Client: The target is the Halobacterial output domain-containing protein from Planctomycetia.

Target sequence: MTEPYDTPDQDAAPEILEAHWELEQVFQLFDDLSQGANVQHVQVRTASGGRAQDQSVTLLEAKELLKNGDARAIQIRYTFEAQDWCDTLMVKSDEVHIIRTRV

Starting minibinder: HFYGAENLSEVMAALNLSKKAMKELIKLSKELTKVVNKAFDEGSDELREKAFKLVKKIRKILEEEAKKQ

Co-folded model of the target and the binder:
């Protein structure tokens, strides 16, 4: 038999964060990421639903769109502590649903 | 961690998970990543709700495993 090896599911255990935040908490996330992470790519889906998926924005531009009520969803890809992360922010009424996954 | 209200990965690491529970959690986490990305790409409220149902299922498994500790 071949040498014993770790099962594939051991290597695939992703790290996940889930939260429901008010805008003020989300603005703190933006500030924390700008200060402590290497932000690689930010994408925004606007309320009109017409934005191009391949258009990138700055973290500040995404924050302003969210503040103005124009952002429907935001994805932020960044490196922190030698790991690559993706935060997906989905806006619902007056709160933001956040799911963080490891890339 | 530099922020966050809840980190399910830390909960998973703190528990002595059964092999079956770990396998299910990995499967659900992979599905969650796919659904979240698709929900964002399509702007789909249906896929967004599916993503959060997957998170609830993950939490339920972790709660059941925690009771076994």
């Amino acid at each position: 038999m071949t040498e014993p090896y770790d099962t594939p599911d051991q290597d695939a255990a992703p790290e996940i964060l889930e939260a429901h935040w008010e805008l003020e908490q989300v603005f703190q996330l933006f500030d924390d990421l700008s200060q402590g992470a290497n932000v690689q790519h930010v994408q925004v889906r606007t309320a009109s639903g017409g934005r191009a998926q391949d258009q990138s924005v700055t973290l500040l531009e995404a924050k302003e769109l969210l503040k103005n009520g124009d952002a429907r969803a935001i994805q932020i890809r960044y490196t922190f502590e030698a790991q690559d992360w993706c935060d997906t922010l989905m806006v619902k009424s007056d709160e933001v649903h956040i799911i963080r996954t490891r890339v | 961690h530099f922020y966050g209200a809840e980190n399910l990965s830390e909960v998973m690491a703190a528990l002595n998970l059964s092999k079956k529970a770990m396998k299910e959690l990995i499967k659900l986490s992979k599905e969650l990543t796919k659904v979240v990305n698709k929900a964002f790409d399509e702007g789909s409220d249906e896929l967004r709700e599916k993503a959060f149902k997957l998170v609830k299922k993950i939490r339920k498994i972790l709660e059941e495993e925690a009771k076994k500790q």

Consultant: All structures and binding effects here are computed, and only experiments could confirm them.

Client: What does leucine in place of the binder's Glu6 do?

Consultant: It is predicted to be harmless, with no gain. The change removes a negative loop charge near the target's Glu18, but leucine only grazes target Leu17, and binder Leu8 and Ser9 lose hydrogen bonds to the target's backbone. These effects may cancel. The starting design remains the reference, the best so far.

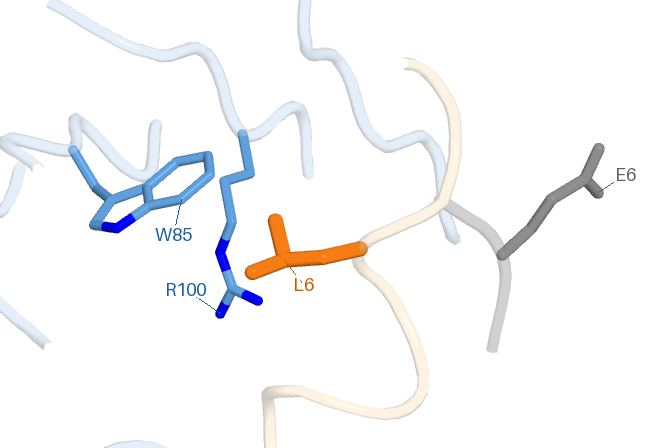
Leucine (orange) in place of Glu6 (gray, old binder overlaid on the new pose), with target Trp85 and Arg100 (blue). Here and below, any dashes link polar atoms that lie close in one sampled model; the text goes by what most predictions agree on, which may be fewer bonds.

Client: And methionine in place of Phe40?

Consultant: That is predicted to be harmful. From the binder's second helix, the ring rests against target Gln43, Val44, Ala73, Ile74 and Gln75. Methionine cannot be placed reliably, so perhaps a flexible chain is a poor substitute for that broad, flat surface.

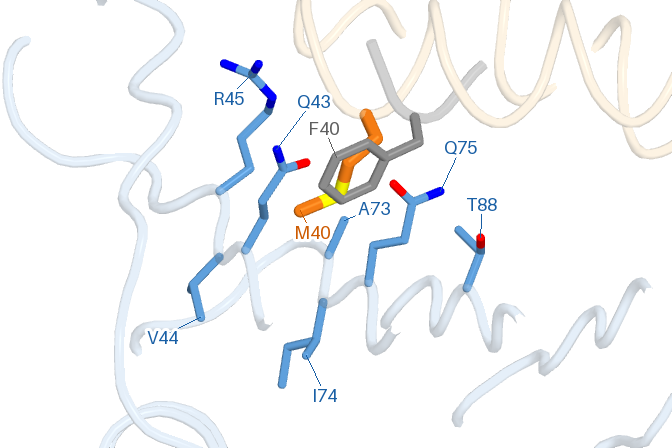
Methionine in place of Phe40, with target Gln43, Val44, Ala73, Ile74 and Gln75.

Client: What about valine in place of Tyr3?

Consultant: The prediction is harmless. This loop position trades contact with target Leu29 for Trp21, Gln28 and a backbone hydrogen bond to Asp32. Binder Asn7 and Ser9 gain bonds to target Glu15, while Ser9 loses those to the target's backbone. The exchange looks even, and the reference stays.

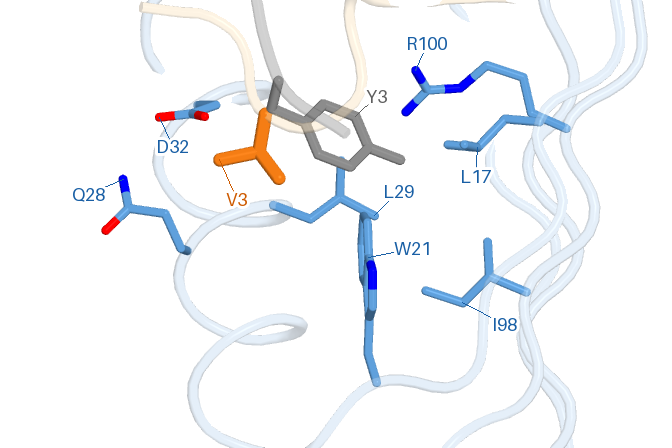
Valine in place of Tyr3, with target Trp21, Gln28, Leu29 and Asp32.

Client: How does valine in place of Ile58 fare?

Consultant: It is predicted to be harmless and is not kept. Although smaller, valine on the third helix sits against target Ile16, which isoleucine hardly reaches. Binder Ser9 loses its bond to the backbone of target Glu15, possibly offsetting that.

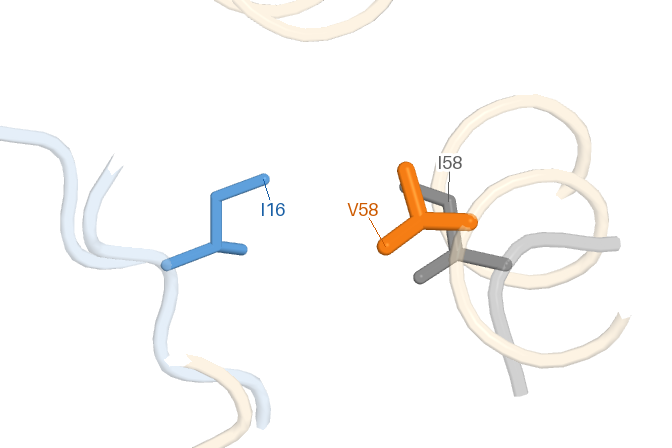
Valine in place of Ile58, with target Ile16.

Client: Threonine in place of Ser9?

Consultant: Harmless in the predictions, leaving the reference unchanged. Serine, on the first helix, hydrogen-bonds to the backbone of target Pro14, Glu15 and Ile16. Threonine retains only the packing against Glu15, which suggests those bonds are dispensable here.

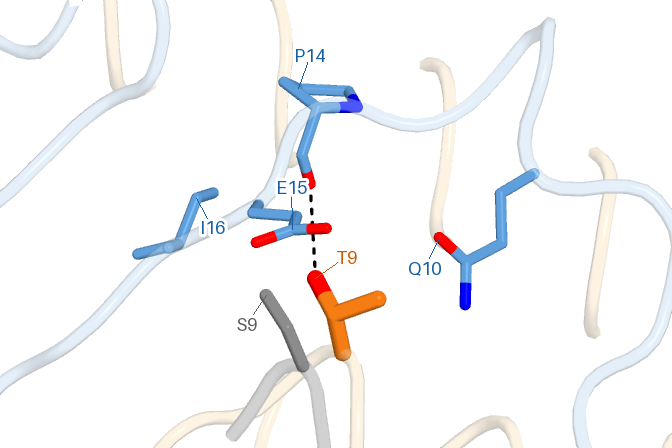
Threonine in place of Ser9, with target Pro14, Glu15 and Ile16.

Client: What comes of isoleucine in place of Thr33?

Consultant: This change is predicted to be helpful and gives a new reference. Threonine, on the second helix, only brushes target Thr101, whereas isoleucine packs against Pro14, Ile16 and Thr101. A larger, nonpolar side chain probably suits that mostly hydrophobic patch. Elsewhere, binder Ala5 meets target Leu17, Lys30 meets target Pro14, and Arg48 bonds to the backbone of target Arg72.

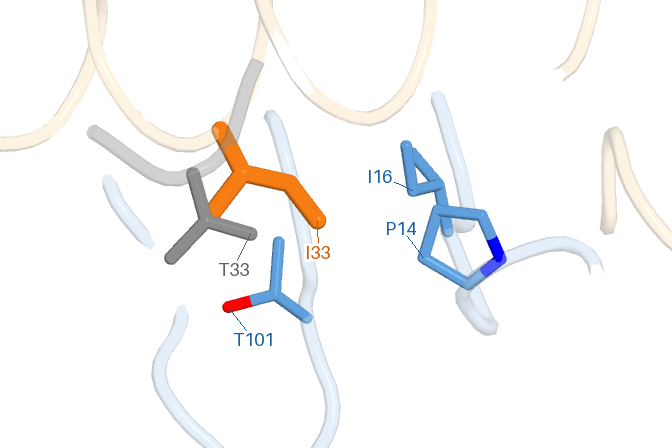
Isoleucine in place of Thr33, with target Pro14, Ile16 and Thr101.

Client: And tryptophan in place of Ser29?

Consultant: It is predicted to be harmful. Serine on the second helix touches target Pro14, and tryptophan adds Ile16, but the binder shifts. Its Leu8, Ile26 and Lys30 come away from target Glu18, Ala13 and Pro14, respectively. The ring may be too bulky for the space.

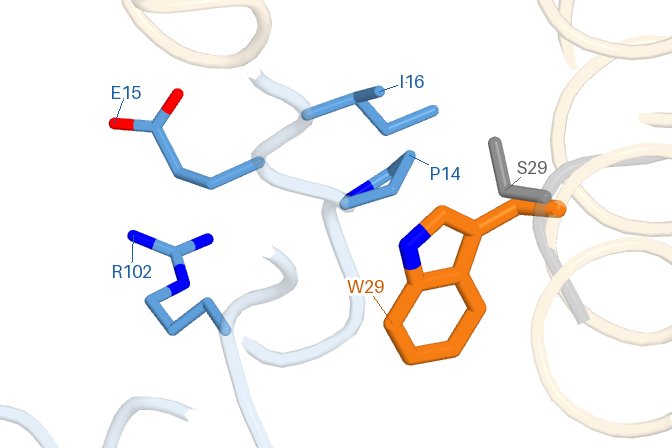
Tryptophan in place of Ser29, old binder overlaid on the new pose, with target Pro14 and Ile16.

Client: What about arginine in place of Phe2?

Consultant: That is predicted to be harmless, though it is not adopted. The loop phenylalanine lies against target Phe80 and Arg100, while arginine finds no lasting partner. The ring's contacts apparently add little in this reference.

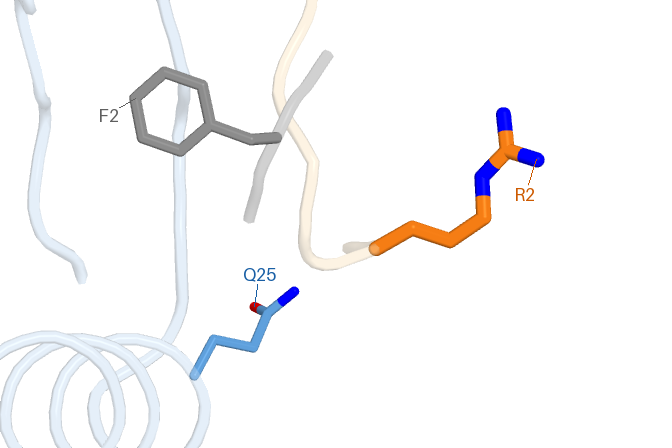
Arginine in place of Phe2, old binder overlaid on the new pose, with target Gln25.

Client: How does tyrosine in place of Phe40 do?

Consultant: The predicted effect is harmful. Tyrosine keeps most of the ring's contacts and adds hydrogen bonds to the backbone of target Gln43 and Val44. However, it leaves target Thr88, and binder Leu8, Lys30 and Arg48 lose contacts. Accommodating the hydroxyl may cost more than its bonds return.

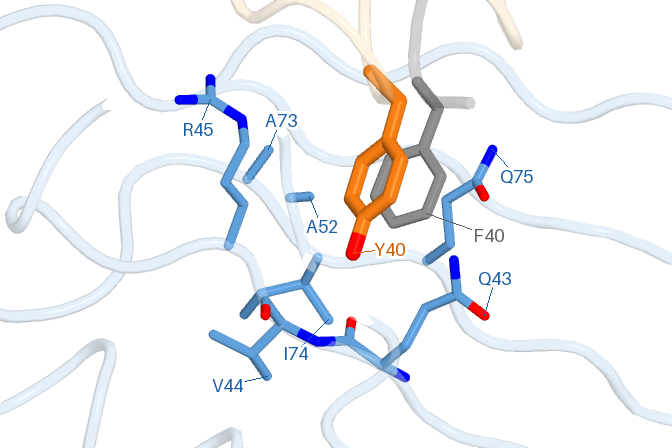
Tyrosine in place of Phe40, with target Gln43, Val44, Arg45 and Gln75.

Client: Glutamine in place of Asn7?

Consultant: This is predicted to be harmful. Both loop residues touch target Leu17, but only asparagine hydrogen-bonds to Glu15. The extra methylene probably carries the amide out of position. Binder Leu8 and Arg48 also lose contacts.

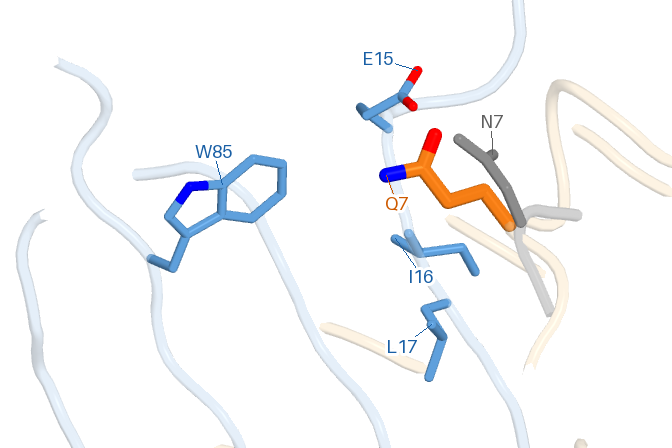
Glutamine in place of Asn7, with target Glu15 and Leu17.

Client: What happens with valine in place of Leu32?

Consultant: The predictions mark it as harmful. Either residue only skims target Ile99, so the direct contacts do not explain the result. Valine is less suited to helices and might unsettle the second helix, and binder Leu8 and Arg48 again lose contacts.

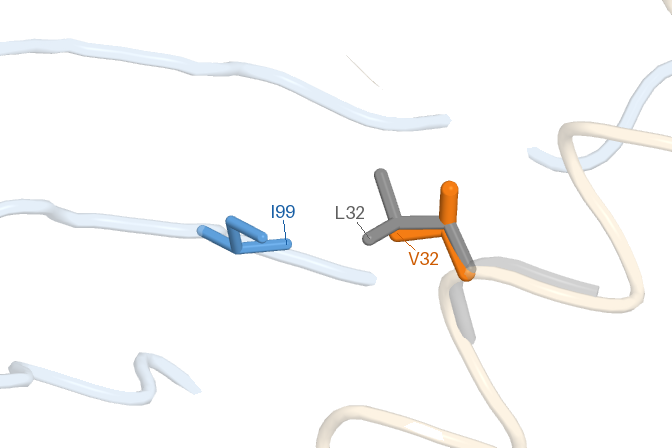
Valine in place of Leu32, with target Ile99.

Client: And the round with tyrosine in place of Ile26?

Consultant: That change is predicted to be harmful. Isoleucine on the second helix rests on target Ala13, whereas tyrosine scarcely reaches Ala12. Binder Lys30 and Ile33 also part from target Pro14, suggesting that the ring fits poorly beside this target loop.

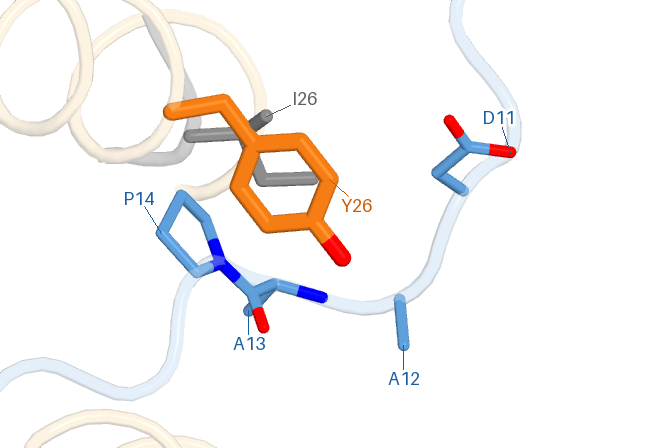
Tyrosine in place of Ile26, with target Ala12, Ala13 and Pro14.

Client: What about tryptophan in place of Asp41?

Consultant: It comes out as harmful in the predictions. Aspartate on the second helix has little contact with target Arg45. Tryptophan reaches Gln43, Ala52 and Gln53, with a backbone bond to Ala52, but the binder moves and its Ile33 leaves target Ile16. The new patch seems to come at the expense of a more useful one.

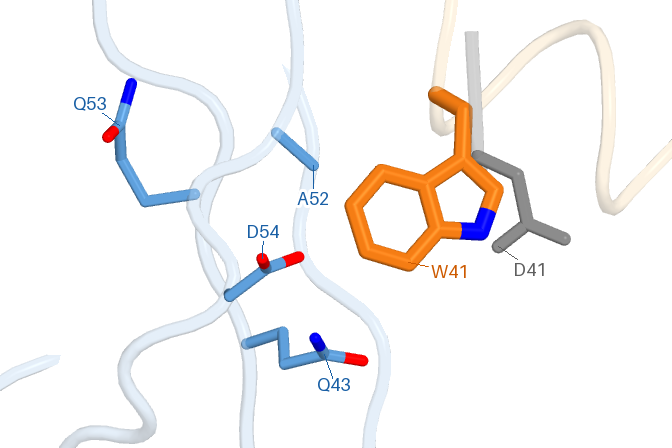
Tryptophan in place of Asp41, with target Gln43, Ala52 and Gln53.

Client: Leucine in place of Met12?

Consultant: It is predicted to be harmful. Methionine on the first helix grazes target Ala13, while leucine presses on Pro14. The binder shifts, its Ile26 and Lys30 lose hold of that loop, and its Arg48 nears the similarly charged target Lys92. The branched side chain may be harder to accommodate.

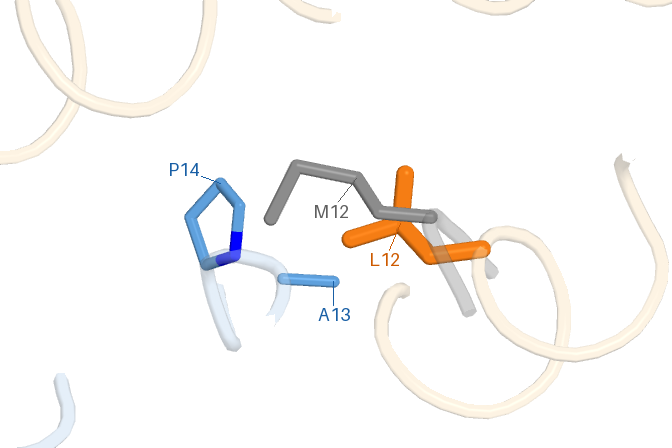
Leucine in place of Met12, old binder overlaid on the new pose, with target Ala13 and Pro14.

Client: How does tryptophan in place of Glu49 fare?

Consultant: This one is predicted to be very harmful. Glutamate on the third helix lightly touches target Lys92, and tryptophan makes no stable contact. Losing a negative charge near that lysine may matter, and binder Leu8 and Arg48 lose contacts, but this hardly explains so large an effect.

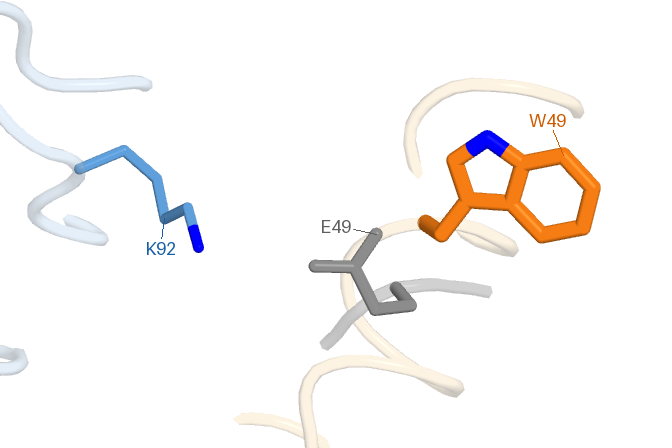
Tryptophan in place of Glu49, with target Lys92.

Client: And leucine in place of Ala5?

Consultant: It is predicted to be very helpful, and joins Ile33 in the reference. Alanine in the binder's opening loop reaches only target Leu17. Leucine also meets Glu18, Ala19, Trp21, Ile98 and Arg100, probably anchoring the loop by burying nonpolar surface on these strands. The backbones of binder His1 and Phe2 gain hydrogen bonds to target Asp32, and binder Tyr3 bonds to target Glu81.

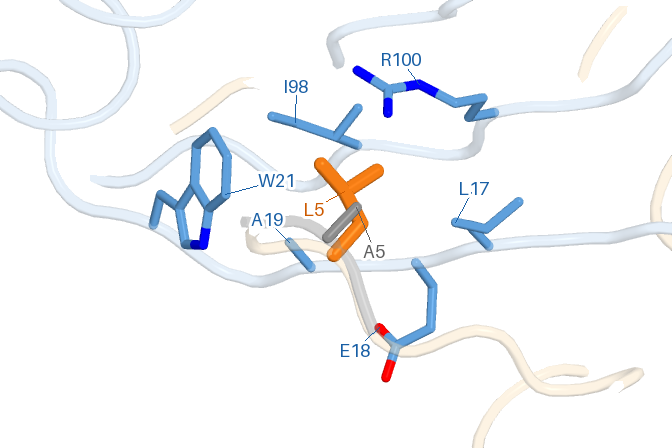
Leucine in place of Ala5, with target Leu17, Glu18, Ala19, Trp21, Ile98 and Arg100.

Client: What about glutamate in place of Phe52?

Consultant: The change is predicted to be helpful and is carried forward. Phenylalanine on the third helix lies against target Met90 and His97. Glutamate hydrogen-bonds to His20 and His97 and forms a salt bridge with Lys92, which binder Glu49 gives up. These polar partners appear to suit a carboxylate better, despite the negative charge of target Glu95 nearby.

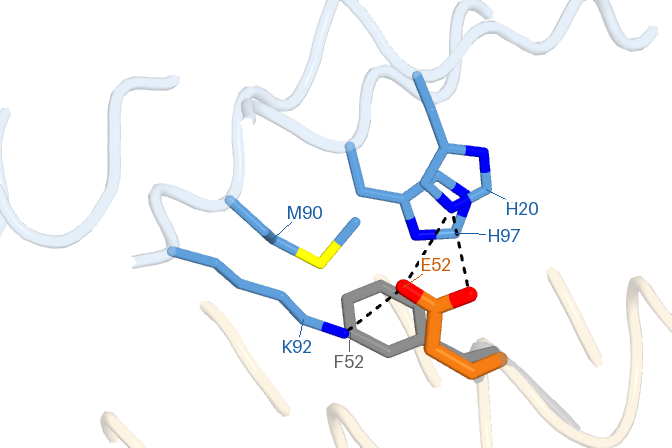
Glutamate in place of Phe52, with target His20, Met90, Lys92 and His97.

Client: Tyrosine in place of Glu42?

Consultant: It is predicted to be harmless, and the reference stands. Neither side chain at this second-helix position keeps contact with the target, which probably explains the indifference.

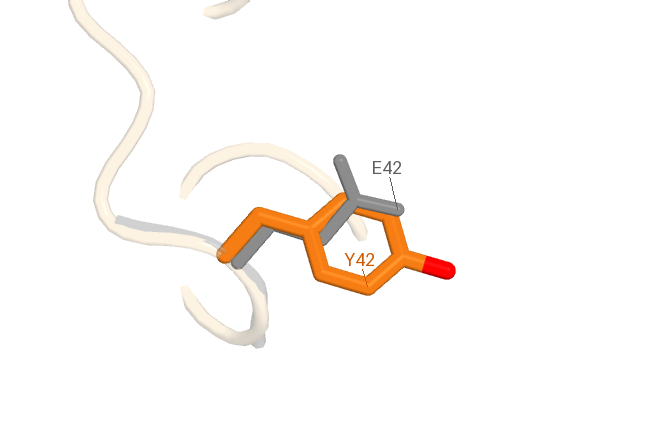
Tyrosine in place of Glu42, with no target residue near enough to draw.

Client: And leucine in place of Glu42?

Consultant: Harmless as well, by prediction, and not kept. Glutamate has no steady partner and leucine merely brushes target Arg45, seemingly too little to matter.

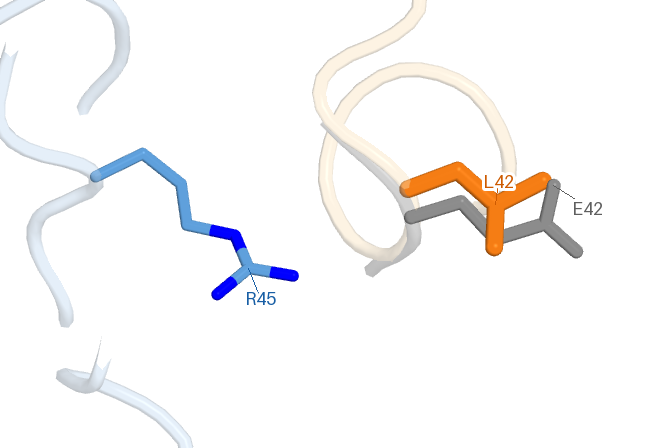
Leucine in place of Glu42, with target Arg45.

Client: Which design is best overall?

Consultant: The one carrying Leu5, Ile33 and Glu52. It is predicted to be far better than the start, with a confidently modelled interface.

Its sequence: HFYGLENLSEVMAALNLSKKAMKELIKLSKELIKVVNKAFDEGSDELREKAEKLVKKIRKILEEEAKKQ

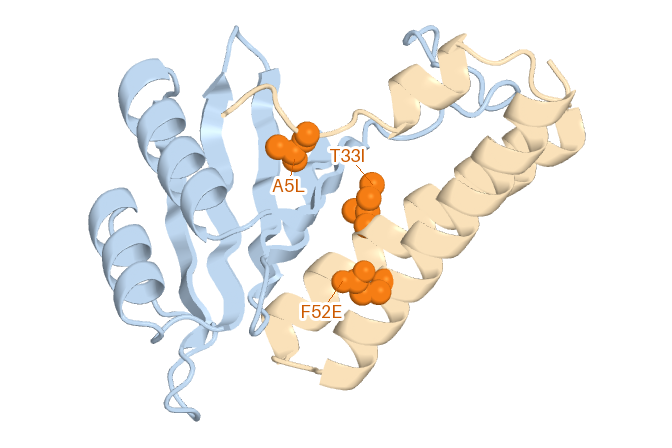
The final complex, target pale blue and binder pale orange, with the changed side chains Leu5, Ile33 and Glu52 as orange spheres.

Client: What does this target want from a binder?

Consultant: The predictions favor aliphatic side chains where small residues leave nonpolar surface uncovered: above all leucine at binder position 5, against target Leu17, Trp21 and Ile98, then isoleucine at 33, against target Pro14, Ile16 and Thr101. At 40 they prefer phenylalanine to methionine or tyrosine, on the strands around target Gln43 and Ile74. The polar sites favor glutamate at 52, facing target His20, Lys92 and His97, and asparagine at 7, facing target Glu15.

They also favor keeping binder Met12, Ile26, Leu32 and especially Glu49, though each is compared with only one alternative. Position 42 is tolerant, as are 2, 3, 6, 9 and 58 in earlier references. They disfavor the large aromatic residues tried at 26, 29, 41 and 49, and added contacts that shift the binder or loosen its hold on the target loop around Pro14.